# Mutations in a minibinder against a flavin reductase

The target was a flavin reductase from Burkholderiales.

Target sequence: MNSALPTSVLRSALPFSQREFRDALGQFATGVTIITARSAEGHAVGSTVSSFNALSLAPSLVLWSLGLKANSLPVFRHCTHYAIHVLAASQKPLAELFARKGADRFSHTPHHDSEHGVPLLEGCSAVFECRNLRQHEEGDHLLFIGEVDRCEHHTDRAPLLYHSGHMHAHGFVR

Starting binder, 77 residues: VDDDDDELYEFESLQPPPKDLEEFNMPIGSPAFQQYMIDYAKAMLRQMKDPAERLRFIESFVRHMGRYDLLDELLAV

All structures and binding outcomes described here were computed predictions, and none was measured in an experiment.

## Contacts around target H166, H111 and S90

Step 1 tested K19H+H64I. Binder loop residue K19 had shared a backbone hydrogen bond with target G165 and lain against H166, while binder H64, in helix 3, had touched target S107 and H111. The variant was predicted to bind less strongly than the starting design, which remained the running best. It could not be placed reliably on the target. Isoleucine may have suited the polar S107 and H111 poorly, but the two mutations were not separated.

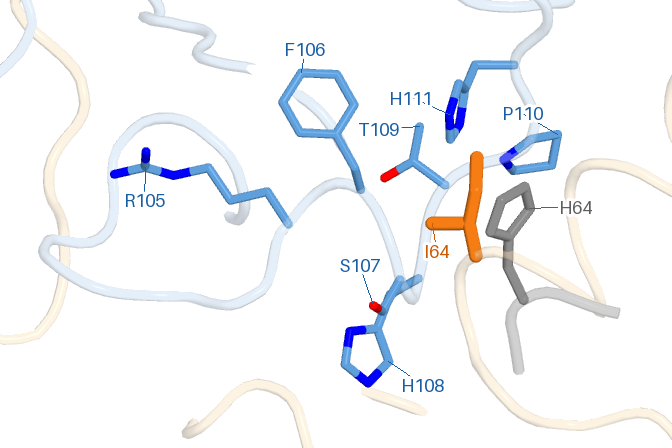
H64I near target S107, P110 and H111, with the variant overlaid on the earlier pose, the old side chain gray, the new one orange and target residues blue. Dashes in these pictures mark polar contacts in a single prediction; the description keeps to bonds found in a majority of the models.

Step 2 introduced N25F+S60T. Binder N25 had only grazed target R100; binder S60, in helix 3, had rested on target P110 and hydrogen-bonded to the H111 backbone. The pair was predicted to be unfavorable for binding and was dropped. No dependable binding arrangement emerged. Threonine retains a hydroxyl, but its extra methyl might have crowded a close contact.

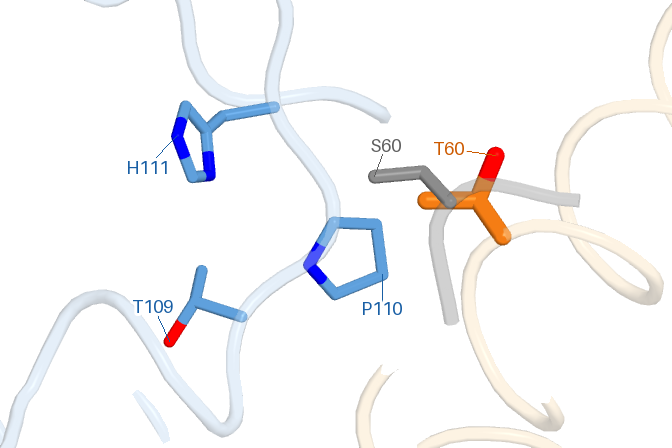
S60T beside target T109, P110 and H111.

Step 3 made K19W+M44N, changing the binder lysine at target G165 and H166 and a helix 2 methionine that had lain against target S90, Q91 and G123. The combination improved predicted binding and became the running best. Binder W19 kept the backbone bond, while binder N44 formed hydrogen bonds to target S90, Q91 and the G123 backbone. An amide, able to both donate and accept hydrogen bonds, probably matched this polar patch better than methionine.

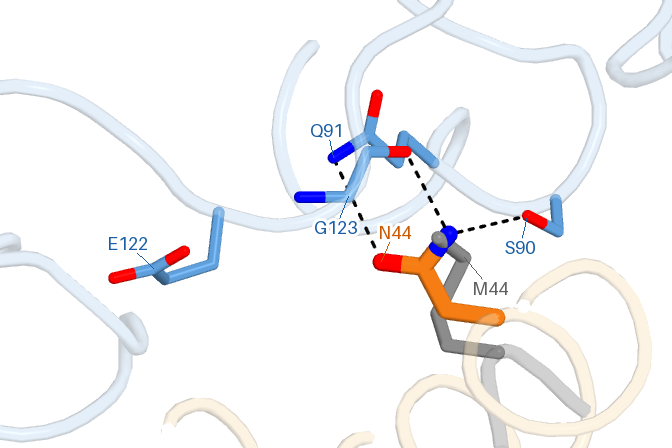
M44N among target S90, Q91, E122 and G123.

Step 4 tested D6N+Q47R. The backbone of binder D6, in helix 1, had hydrogen-bonded to target K101, and binder Q47, in helix 2, had bonded to target S90 and touched R157. These mutations strongly disfavored binding in the model and were discarded. The complex was too uncertain to interpret, although an arginine next to target R157 would plausibly have been repelled.

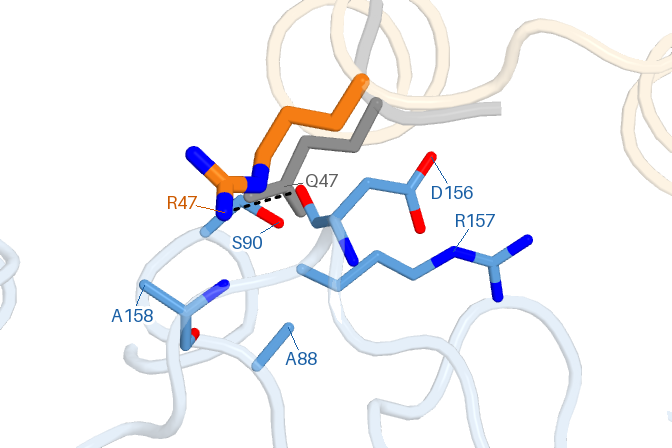
Q47R near target S90, D156 and R157.

## Aromatic contacts at target P110 and A99

Step 5 introduced D20S+F61S. Binder loop residue D20 had formed a salt bridge with target K92, and binder F61, in helix 3, had sat against target P110. With both changed, the binder was expected to grip far more loosely than the running best, and the pair was rejected. No trustworthy complex was obtained. Serine could replace neither the charge nor the ring, and losing the large phenylalanine may also have loosened the binder's own fold.

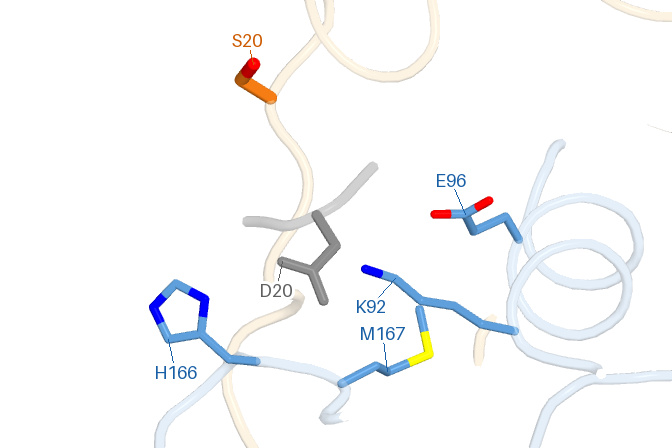
D20S near target K92 and E96, with the variant overlaid on the earlier pose.

Step 6 made F24Y+F57I. Binder loop residue F24 had contacted target E96, L97 and R100, with a backbone hydrogen bond to R100; binder F57, in helix 3, had covered target P110 and E122. Incorporating the pair sharply reduced predicted affinity, so it was not kept. Binder Y24 retained only the contact with target E96, whereas binder I57 still reached both partners. The lost loop contacts may have mattered, as may the exchange of a flat ring, well suited to stacking on proline, for a branched side chain.

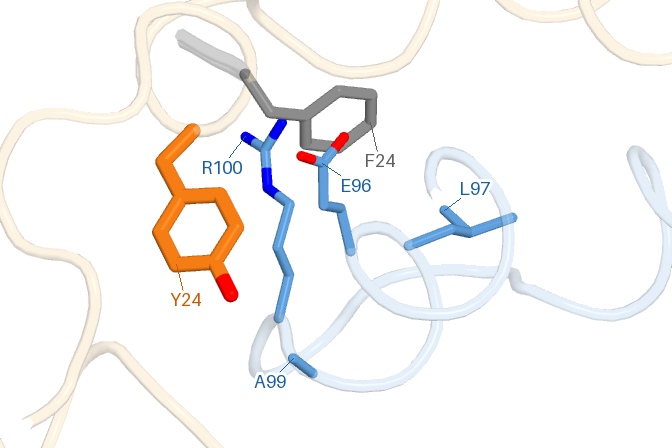
F24Y beside target E96, L97, A99 and R100.

Step 7 tested V1T+F57A. The binder's terminal V1 had touched target R22, and binder F57 again lay over target P110 and E122. The variant was predicted to bind much less strongly than the running best and was set aside. Binder T1 only brushed target R19. Binder A57 no longer reached target P110, and binder Y40 lost that contact too, suggesting that the phenylalanine helped organize the packing around the proline.

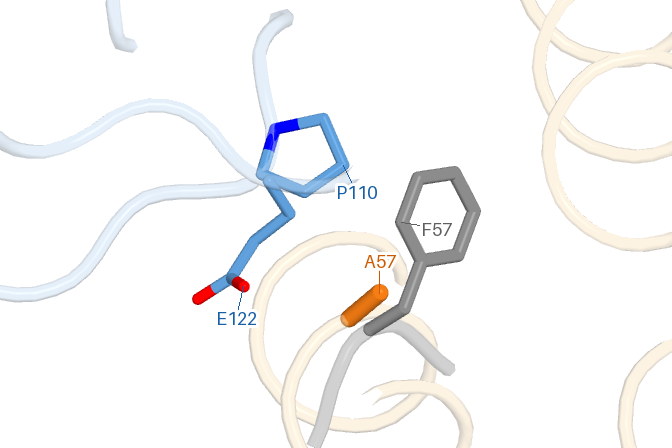
F57A facing target P110 and E122.

Step 8 introduced L8T+F11T. Binder L8, in helix 1, had shared a backbone hydrogen bond with target K101, and binder loop residue F11 had nestled against target T48, A99 and Y162. The pair was roughly neutral for predicted binding, leaving the running best unchanged. Both threonines made only faint contact, and the backbone bonds from binder E10 and E12 to target A99 and T48, respectively, disappeared. The contacts did not explain why these losses were tolerated.

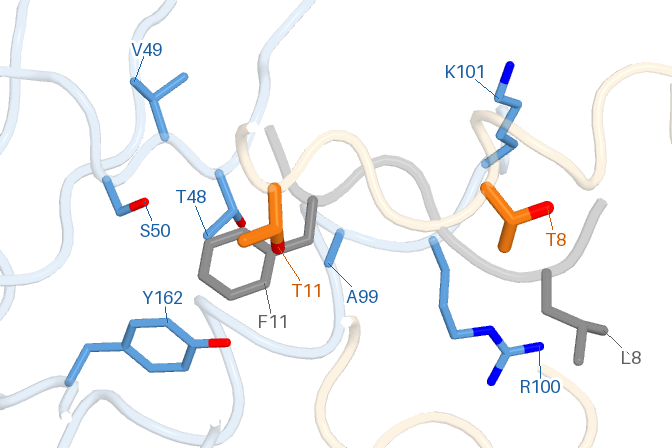
L8T and F11T near target T48, A99, K101 and Y162.

## Charged and polar sites at target E96, E122 and T48

Step 9 made E23Q+Q47E. Binder loop residue E23 had sat close to the similarly charged target E96, and binder Q47 had contacted target S90 and R157. Together the mutations improved predicted binding and were carried forward. Binder Q23 lay against target E96 and hydrogen-bonded to R100 and the P93 backbone, while binder E47 kept its predecessor's contacts. Both changes plausibly improved the charge match, removing an acid beside an acid and adding one beside an arginine. The salt bridge from binder D20 to target K92 vanished, so it was apparently dispensable here.

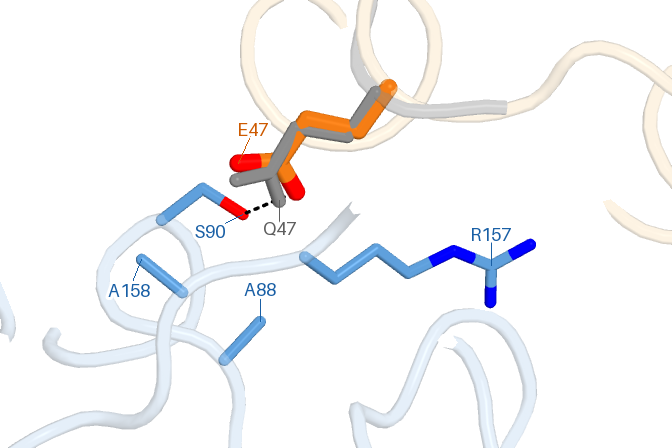
Q47E near target A88, S90 and R157.

Step 10 tested L21I+K49F+F57P. Binder L21 had touched target E96, binder K49 had formed a salt bridge with target D156, and binder F57 had covered target P110 and E122. This set heavily disfavored modelled binding and was discarded. The binder's position could not be established. Besides removing a charge and an aromatic contact, the mutations put a proline within helix 3, where it could have disrupted the backbone.

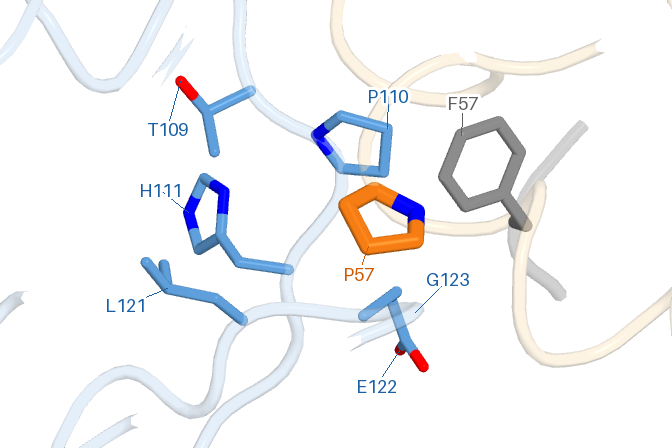
F57P near target P110, H111 and E122, with the variant overlaid on the earlier pose.

Step 11 introduced L8I+Y36H+R56Y. Binder L8 now lay only loosely near target R100 and K101. Binder Y36, in helix 2, had contacted target P93 and hydrogen-bonded to E96, and binder R56, in helix 3, had touched target H112 and formed a salt bridge with E122. Once mutated, the binder was predicted to hold the target far more loosely, and the running best stood. The pose shifted: binder I8 and H36 made only marginal contact, and binder Y56 met target G123 and R157 instead. Losing the polar anchors at target E96 and E122 was a likely cause.

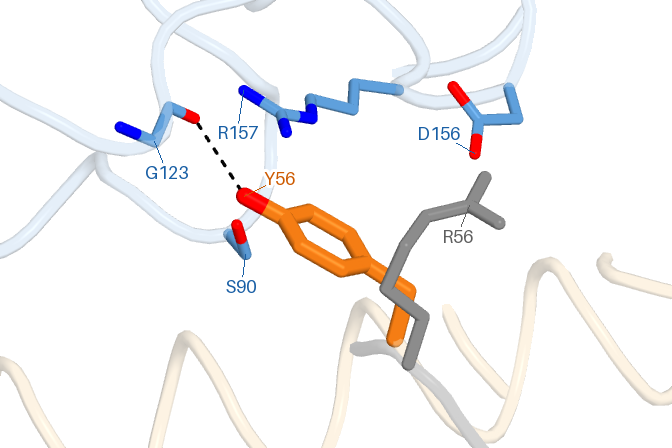
R56Y near target S90, G123 and R157, with the old binder overlaid on the new pose.

Step 12 made E12R+L14A in the binder loop. Binder E12 had shared backbone hydrogen bonds with target T48 and S50, touched V49 and L66, and bonded to the G67 backbone. Binder L14 had touched target H141 and bonded through its backbone to R22. Incorporating the pair lowered predicted affinity, and it was dropped. The pose moved, both new residues were left almost out of contact, and binder S13 lost its bonds to target R22 and S50. Arginine probably could not occupy a site suited to a shorter hydrogen-bond acceptor.

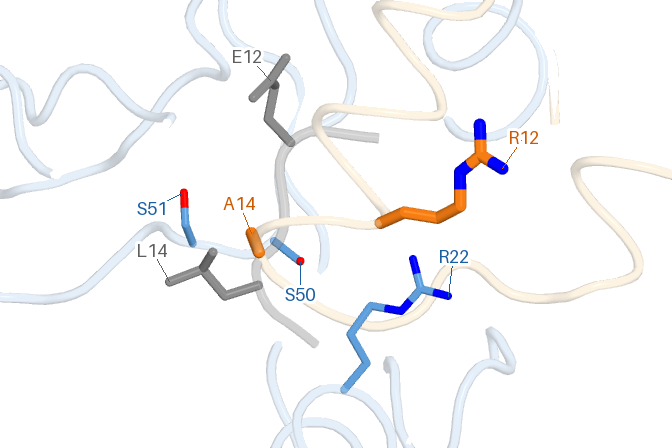
E12R and L14A near target R22, S50 and S51, with the old binder overlaid on the new pose.

## Sites around target H141, H108 and Y162

Step 13 tested E12D+P17K+M65E. Binder E12 lay along target T48 to S50 and reached L66 and G67, binder P17 had skimmed target R22, Y162 and G165, and binder M65, in helix 3, had touched target H108. The variant was predicted to bind more strongly and became the running best. Binder D12 preserved the earlier hydrogen bonds and added one to target H141, while binder E65 bonded to target H108. These carboxylate–histidine pairs may have outweighed the placement of binder K17 near the positive target R22.

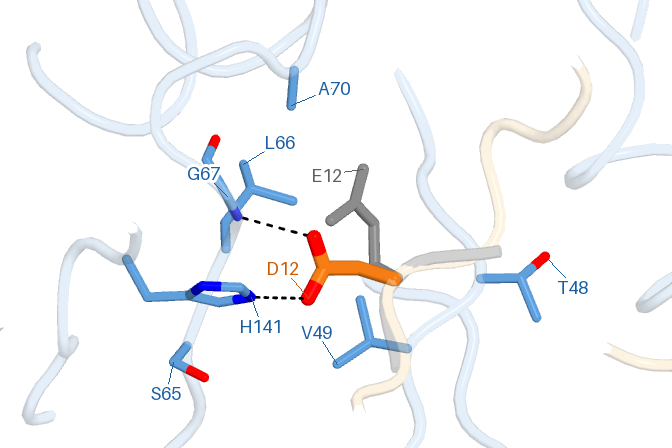
E12D among target T48, V49, L66, G67 and H141.

Step 14 introduced F24D+R56I. Binder F24 now rested on target A99 and R100, and binder R56 still touched target H112 and paired with E122. The mutations were computed to be unfavorable for binding and were not retained. Binder D24 had no persistent target contact, and binder I56 scarcely reached target E122. As in step 11, losing that salt bridge may have contributed, here alongside the loss of aromatic packing.

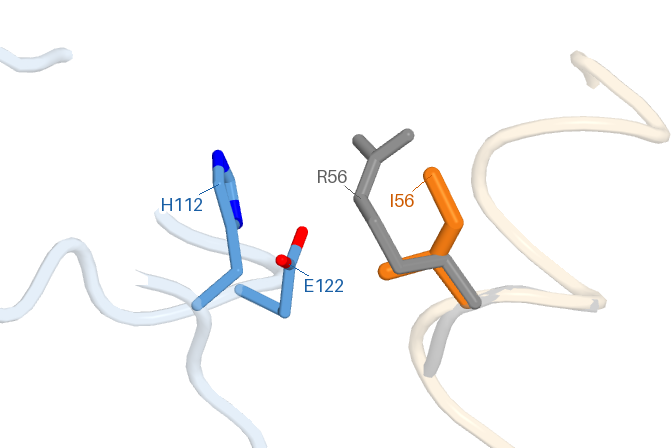
R56I near target H112 and E122.

Step 15 made W19K+H64R. Binder W19 had shared a backbone bond with target G165 and touched H166, and binder H64 had contacted target S107 and H111. The pair improved predicted binding and was adopted. The restored binder K19 kept the same contacts, while binder R64 added hydrogen bonds to both the side chain and backbone of target H111. Arginine's reach and hydrogen-bond donors offered the likelier explanation, although the mutation was not tested alone.

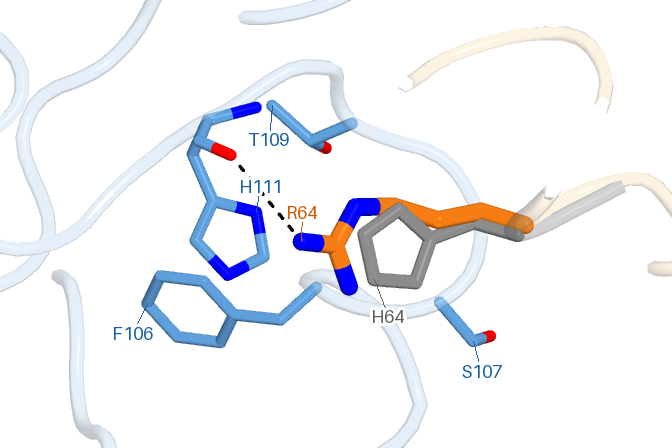
H64R beside target F106, S107, T109 and H111.

Step 16 tested D12E+Q15N. Binder D12 carried the hydrogen bond to target H141. Binder Q15 had lain against target G26 and Y162 and hydrogen-bonded to R22, T30 and the F28 backbone. These loop mutations disfavored predicted binding and were rejected. Binder E12 lost the bond to target H141, and binder N15 lost those to target F28 and T30. Each mutation preserved the functional group but changed its reach by one carbon, suggesting that side-chain length mattered.

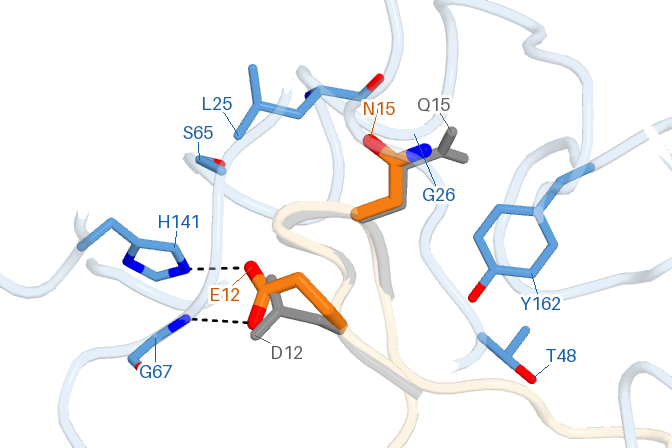
D12E and Q15N near target G26, T48, G67, H141 and Y162.

Step 17 introduced P18L+K19Q. Binder P18 had made only slight contact with target Y162 and G165, next to binder K19 at target G165 and H166. With these changes, the binder was expected to grip more loosely, so the running best was retained. Binder L18 gained contacts with target Y162 and M167, and binder Q19 behaved like the lysine. However, binder D20 and E22 lost backbone bonds to target K92 and E96, respectively. The proline may have held the loop in shape despite touching little itself.

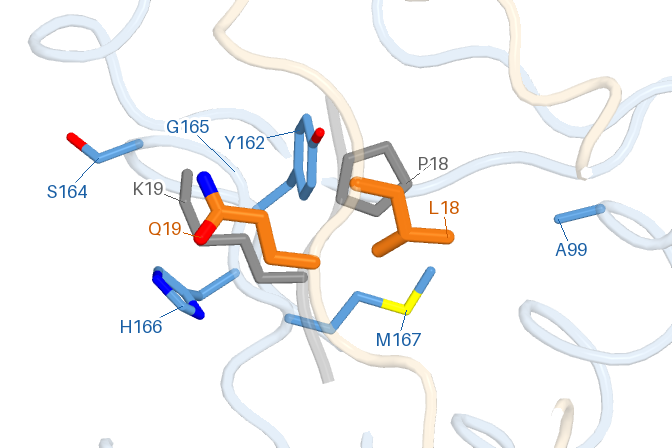
P18L and K19Q near target Y162, G165, H166 and M167.

## The resulting interface

The best design came from step 15 and carried E12D+P17K+E23Q+M44N+Q47E+H64R+M65E relative to the start. Its predicted binding was far stronger than that of the starting design, and its interface was modelled with confidence.

Final binder: VDDDDDELYEFDSLQPKPKDLEQFNMPIGSPAFQQYMIDYAKANLREMKDPAERLRFIESFVRREGRYDLLDELLAV

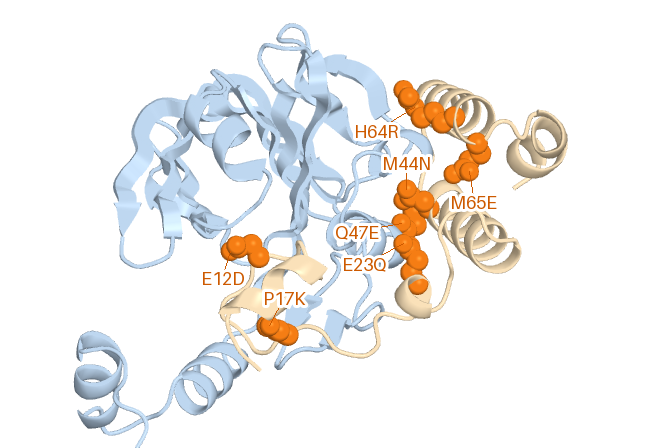
The whole final complex, with the target pale blue, the binder pale orange and side chains that differ from the start shown as orange spheres.

Because mutations were always made in groups, preferences at single positions remained inferences. In the binder loop, the predictions favored precisely sized polar residues: aspartate at 12 for target G67 and H141, glutamine at 15 for target F28 and T30, and an uncharged amide at 23 beside target E96. They also favored keeping binder P18 and F24. Binder position 19 held its backbone bond as lysine, tryptophan or glutamine, and threonines were tolerated together at 8 and 11.

In binder helix 2, the predictions favored tyrosine at 36 for target P93 and E96, asparagine at 44 for target S90, Q91 and G123, and glutamate at 47 near target R157. In helix 3, they favored phenylalanines at 57 and 61 and a small serine at 60 around target P110; every variant that replaced binder F57 was predicted to bind far more weakly. Polar partners flanked this patch, with binder R56 meeting target E122, binder R64 meeting target H111, and binder E65 meeting target H108.

The predictions argued against arginine at binder positions 12 and 47, an acid at 23, uncharged replacements at 56, and smaller side chains or proline in place of the helix 3 phenylalanines.